Student: The target is the bacterial transcription elongation factor GreA: MTPRRPISPEGLRKLQEEMDRLIRTERPAVIKEIEIALGHGDLSENAEYTYAKEKQALIETRIRDLQERLAACEVIDLNNRPKSDRIVFGCSVKIEDVDNGDQKIFTLLGQDEADISKGIISIDSPIGKALIGKEVNDVVEVKTPGGLKEYEVLEVS

The starting minibinder is: DEEELKKLAKQLDHIMKNPAKYSISQVRSLIKFAKDVAKNAKNPKEILVAKRMIEYLKLLLRIKEDGQ

Modelled complex:
Amino acid sequence: MTPRRPISPEGLRKLQEEMDRLIRTERPAVIKEIEIALGHGDLSENAEYTYAKEKQALIETRIRDLQERLAACEVIDLNNRPKSDRIVFGCSVKIEDVDNGDQKIFTLLGQDEADISKGIISIDSPIGKALIGKEVNDVVEVKTPGGLKEYEVLEVS
Amino acid sequence: DEEELKKLAKQLDHIMKNPAKYSISQVRSLIKFAKDVAKNAKNPKEILVAKRMIEYLKLLLRIKEDGQ
Repeated sequence: MTPRRPISPEGLRKLQEEMDRLIRTERPAVIKEIEIALGHGDLSENAEYTYAKEKQALIETRIRDLQERLAACEVIDLNNRPKSDRIVFGCSVKIEDVDNGDQKIFTLLGQDEADISKGIISIDSPIGKALIGKEVNDVVEVKTPGGLKEYEVLEVS
Repeated sequence: DEEELKKLAKQLDHIMKNPAKYSISQVRSLIKFAKDVAKNAKNPKEILVAKRMIEYLKLLLRIKEDGQ
């Protein structure tokens, strides 16, 4: 039984594009690299062949993983979501660390599209789970390796 | 025969043969290291190995981050 795995339409498109690139570009290219390495008769051929074979193995692993993720994904339509004061999938939230006043903005999306460097967190992450269903002025607790952290919700958009 | 090229090639070979022994943090650090080598090295073969290292490690990082 495949568990529910929400994703935005943009996130789905990105996964599909990655898989397409791997299948249509990277896989054929590495096959050519292997063929070229086999065609050379010098000592450097073995290093090139070994690299190409290990790269091929990673590409095939990634393709299989993406196929499994794509089969499990459930697309959430963000354009027609009901108006709500509560944090739901697709919201951007501004929060404040209660202890030091640091403010952060996160967008809550699916686990397959999470990217901390872009401020995208998974709704299944500890902080994502704590924020779902909350409103402005709510305080949430998140357990971290350093202990409990408290955040106040400042804005929801 | 360049000693720096041999070290880099040996490092890439070890990574490829032992991908499970490297943490996500170590992979990220190695990507930064390999990018610096690719930018600053003067030997074309060393640049090539560094670029292969970056390419391989980025694929490995994607697999590790996705919970494989």

Tutor: All structures and effects on binding here are computed estimates, untested by experiment.

Student: If the first trial introduces L60P, should we expect the binder to improve?

Tutor: No, expect a decline. Neither version has a reliable placement on GreA, so contacts cannot explain it. Position 60 lies in the binder's third helix, which proline probably disrupts. The starting design remains the template, the best so far on which each trial builds.

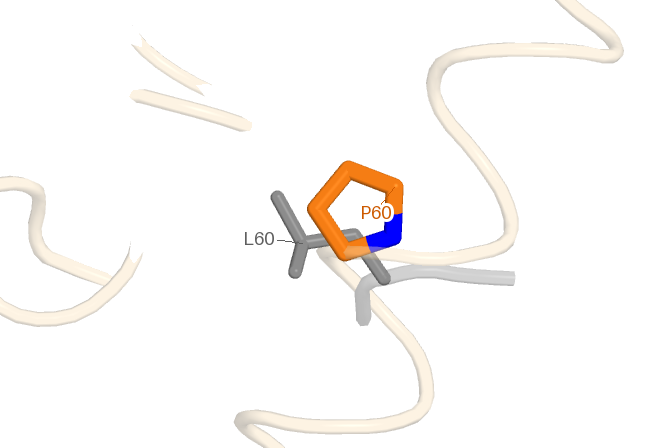
L60P, with the old binder laid onto the new pose, the old side chain gray and the new orange; target residues, blue in close-ups, are too distant to appear here. Only one of the repeated predictions is pictured each time, with dashes for its possible hydrogen bonds; the description keeps to bonds found in a majority of the models.

Student: Estimate whether A9R improves, impairs, or maintains binding.

Tutor: It likely improves binding. The binder now takes a defined position, with R9 on its first helix hydrogen bonding to target Y51. Arginine's long polar side chain may provide a foothold that alanine cannot. A9R joins the template.

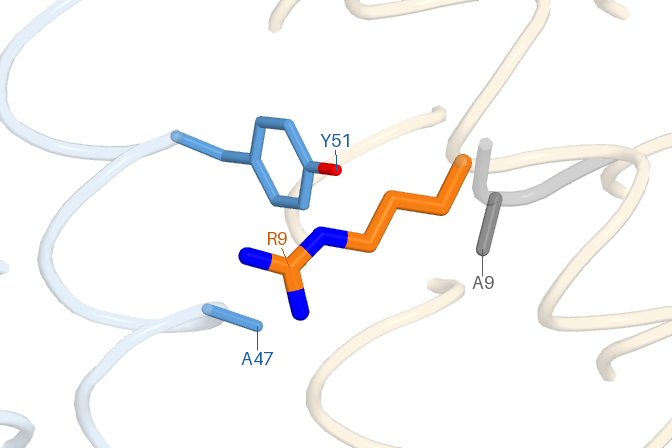
A9R beside target A47 and Y51.

Student: After I63F, how well does this binder bind?

Tutor: Probably better than before. On the third helix, I63 rests against target L58 and R62, while F63 also reaches target L22 and I59. The larger ring seems to fill this mostly hydrophobic patch better, although contacts also shift around target Y51. We keep the swap.

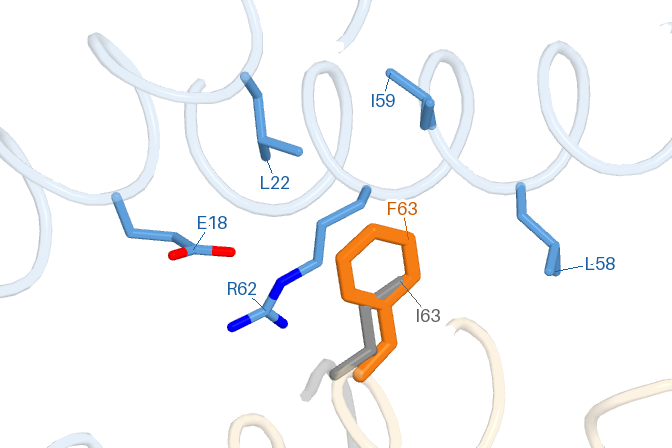
I63F among target E18, L22, L58, I59 and R62.

Student: Does R62I in the binder give the target a stronger partner than the template?

Tutor: No, a far weaker one is predicted. The binder's R62, on the third helix, forms a salt bridge with target E26, despite the like charge of target R21 nearby. Isoleucine cannot make that bridge, which may be why the binder loses its defined position.

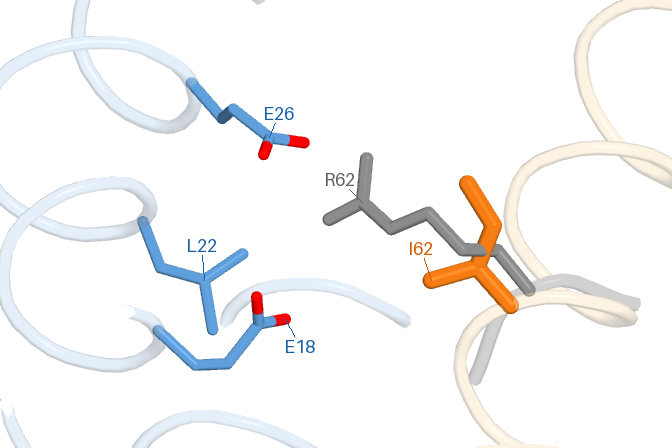
Binder R62I laid onto the earlier pose, near target E18, L22 and E26.

Student: If we introduce L60K/Q68R, should we expect an improvement?

Tutor: No, expect a decline. Binder L60 packs against target L58, which K60 only grazes. In the binder's tail, Q68 brushes target Q111, while R68 finds no lasting partner. Among other shifts, binder F63 loses target I59. Poorer hydrophobic packing is a plausible cause, but the swaps' effects cannot be separated.

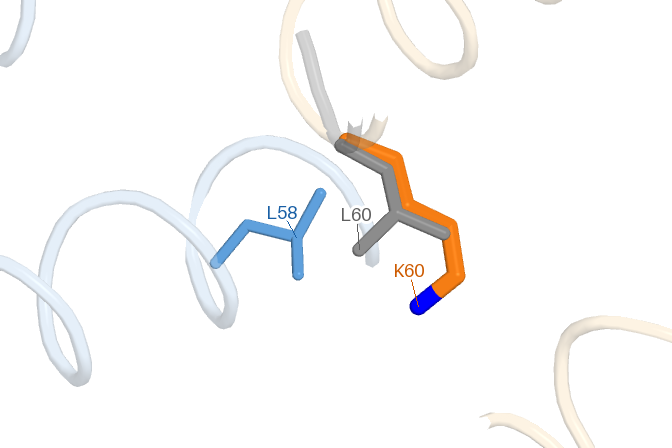
L60K beside target L58.

Student: Does M53Y/F63N improve, impair, or maintain binding?

Tutor: It likely impairs binding severely. In the template, M53 on the third helix lies against target Y51, and F63 covers the hydrophobic patch. The variant has no dependable pose. Small, polar asparagine seems ill suited to that patch, though the bulkier tyrosine may contribute.

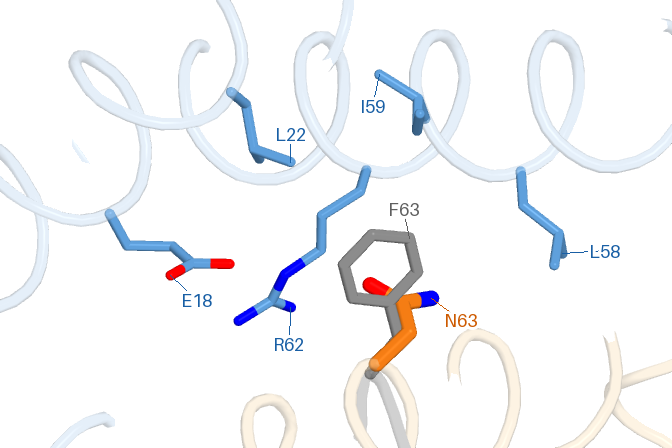
F63N laid onto the earlier pose, with target L22, L58, I59 and R62.

Student: How well does the binder hold on after R52H/L59G?

Tutor: Probably much less well, and its placement becomes uncertain. Binder R52 forms a salt bridge with target E48 and leans on Y51, while binder L59 meets target K55, L58 and I59. Histidine is shorter and mostly neutral, and glycine removes a side chain and can loosen the third helix. Either could be costly.

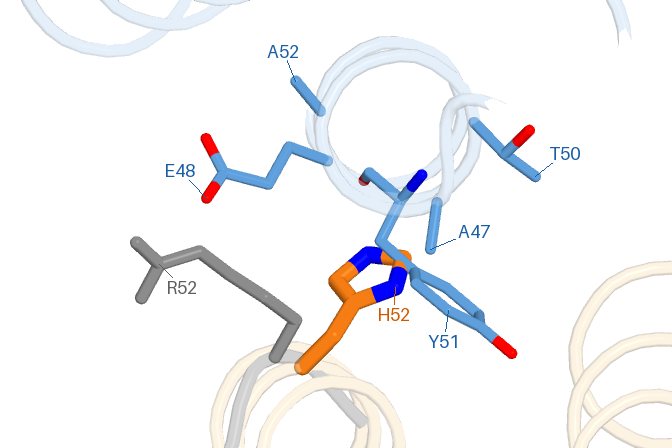
R52H laid onto the earlier pose, near target A47, E48 and Y51.

Student: Does M16T/F63R give GreA a stronger partner?

Tutor: No, the prediction is a much weaker one with no settled pose. M16, on the binder's first helix, packs against target Y51 and E54, and threonine may be too short to do so. Arginine at 63 would bring positive charge into the hydrophobic patch beside target R62. Both swaps may matter.

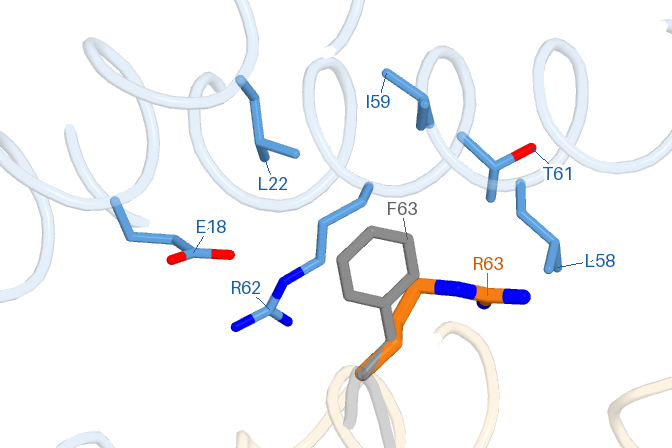
F63R laid onto the earlier pose, with target L22, L58, I59 and R62.

Student: With F63D alone, should we expect the binder to improve?

Tutor: No, expect a steep decline, with no reliable docking. This trial isolates position 63. Short, charged aspartate presumably cannot replace the ring's packing against target L22, L58, I59 and R62, and burying its charge would be costly.

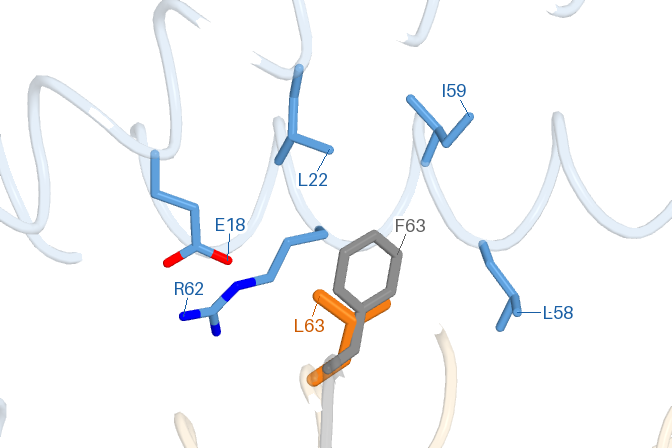
F63L among target E18, L22, L58, I59 and R62.

Student: Does that also hold for L12H/F63L, the trial that comes just before F63D on the same template?

Tutor: It likely impairs binding greatly too, leaving no trustworthy pose. L12, on the binder's first helix, rests on target Y51, where histidine would be more polar. Leucine keeps position 63 hydrophobic but lacks the ring. Since the binder can dock with isoleucine there, L12H may share the blame.

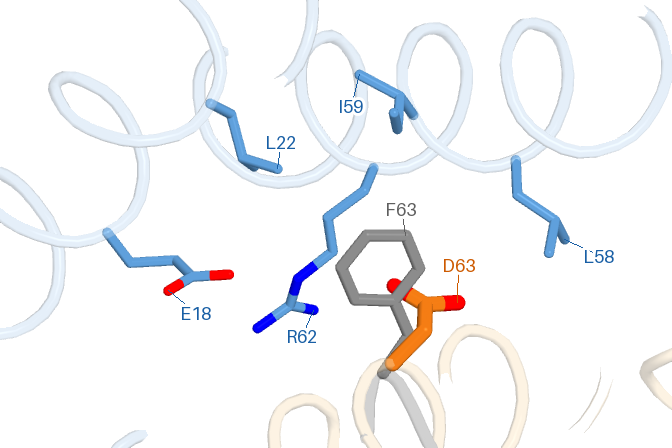
F63D laid onto the earlier pose, with target L22, L58, I59 and R62.

Student: After R52M/M53W, how well does this binder bind?

Tutor: Probably far less well, without a defined position. Methionine gives up binder R52's salt bridge to target E48, and tryptophan may crowd the spot where binder M53 meets target Y51. The template still carries only A9R/I63F.

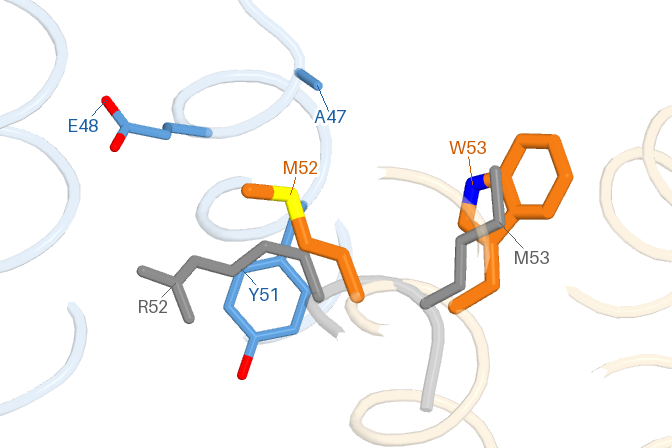
R52M/M53W near target A47, E48 and Y51.

Student: Does L12V/R52K give the target a stronger partner than the template?

Tutor: Yes, a stronger one is predicted, though the contacts do not explain why. Binder V12 only skims target Y51, where L12 packs against it. Binder K52 still lies against target E48 and Y51, but without arginine's salt bridge, so that bridge appears dispensable. Both swaps enter the template.

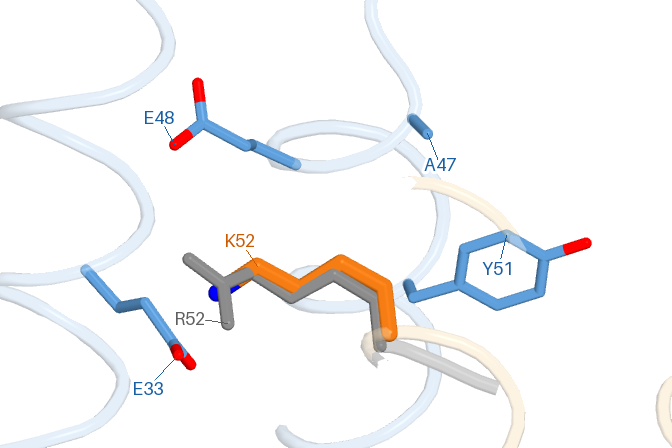
R52K with target E33, A47, E48 and Y51.

Student: If we introduce D66T/G67F, should we expect an improvement?

Tutor: Yes, improvement is expected. In the binder's tail, D66 sits near the like charge of target E18, whereas T66 makes hydrogen bonds to target R62, including through the backbone. G67 hardly reaches the target, but F67 packs against its K14, L15, E18 and R62 and makes a backbone hydrogen bond to its R69. Binder R62 also gains a salt bridge to target E18, and binder F63 a backbone hydrogen bond to target R62. Less repulsion and more packing may both help, and both swaps are kept.

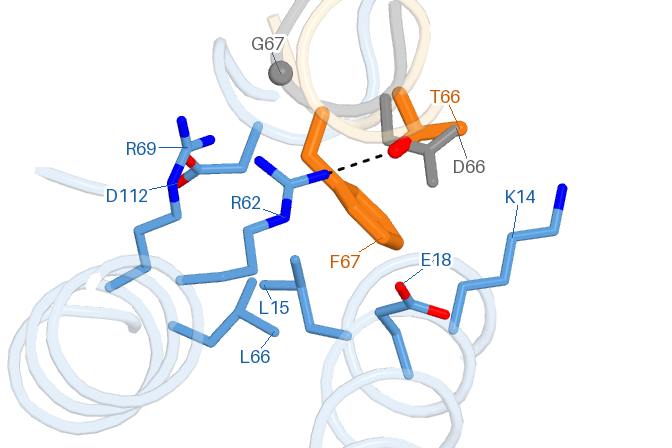
D66T/G67F with target K14, L15, E18, R62 and R69.

Student: Estimate whether K45Q/Q68E improves, impairs, or maintains binding.

Tutor: It likely impairs binding. K45, on the binder's third helix, forms a salt bridge with target D42 that neutral glutamine loses. Binder E68 gives up Q68's faint contact with target R69, and the neighboring T66 and F67 lose backbone hydrogen bonds. The damage could come from either end of the interface.

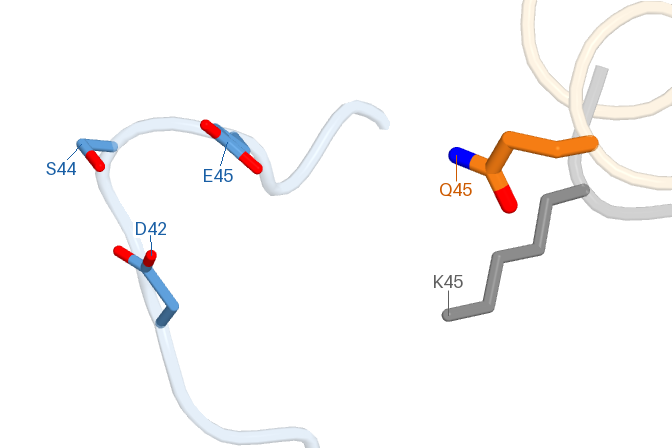
K45Q near target D42, S44 and E45.

Student: How well does the binder bind after R9A/F63I?

Tutor: Probably less well than before. Both swaps restore starting residues. Binder R9 by now only brushes target Y51, and A9 has no stable contact. Binder I63 keeps target L58 and R62 but loses L22 and I59. That fits the earlier gain from I63F alone, though R9A may contribute.

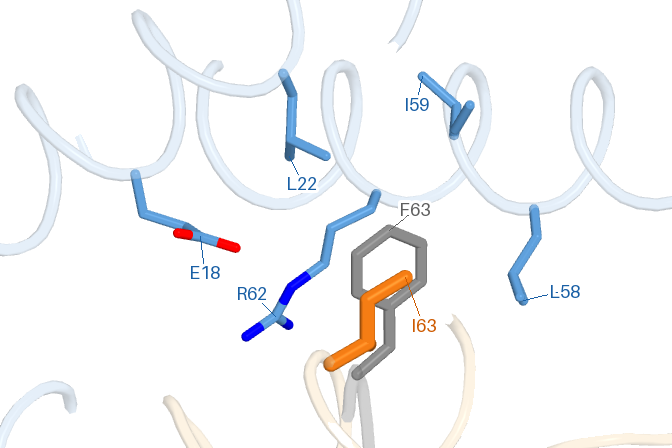
F63I among target E18, L22, L58, I59 and R62.

Student: Does T66I give GreA a stronger partner?

Tutor: No, a weaker one is expected. Isoleucine keeps the backbone hydrogen bond to target R62 but loses the side-chain one, and binder R62 loses its bridge to target E26. Threonine's hydroxyl seems to help organize this polar network, so the template keeps T66.

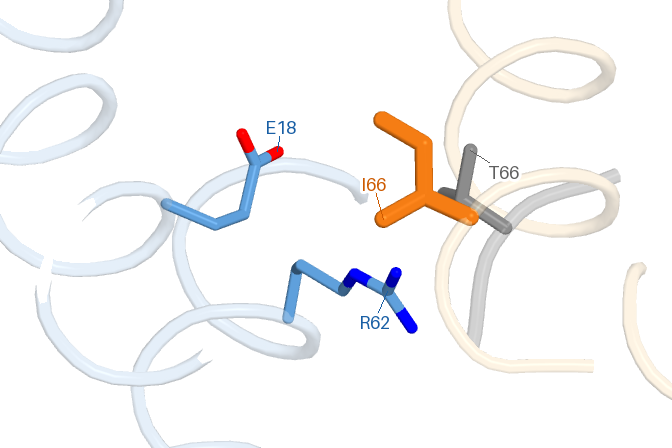
T66I beside target E18 and R62.

Student: Which design is best overall?

Tutor: The one carrying A9R/L12V/R52K/I63F/D66T/G67F, which has a confidently modeled interface and is predicted to bind far better than the start: DEEELKKLRKQVDHIMKNPAKYSISQVRSLIKFAKDVAKNAKNPKEILVAKKMIEYLKLLLRFKETFQ

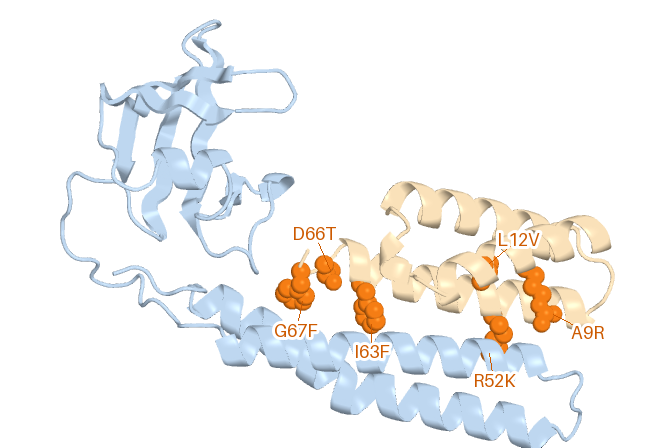
The final complex, with the target pale blue, the binder pale orange and side chains that differ from the start as orange spheres.

Student: What does this target want from a binder?

Tutor: The predictions favor a hydrophobic face on the third helix, with binder Y56, L59 and L60 around target L58, and an aromatic F63 reaching target L22 and I59. Around target Y51, they favor the long, flexible side chains of binder M16, K52 and M53, although none is varied alone, and R9 appears to help establish the pose.

At the edges, they favor positive charges, with binder K45 facing target D42 and binder R62 facing target E18 and E26. In the tail, they favor a neutral hydrogen-bonding side chain at 66 together with an aromatic one at 67. They argue against proline at 60, polar or charged side chains at 63, and replacing the binder's R62 or T66 with a purely hydrophobic residue such as isoleucine.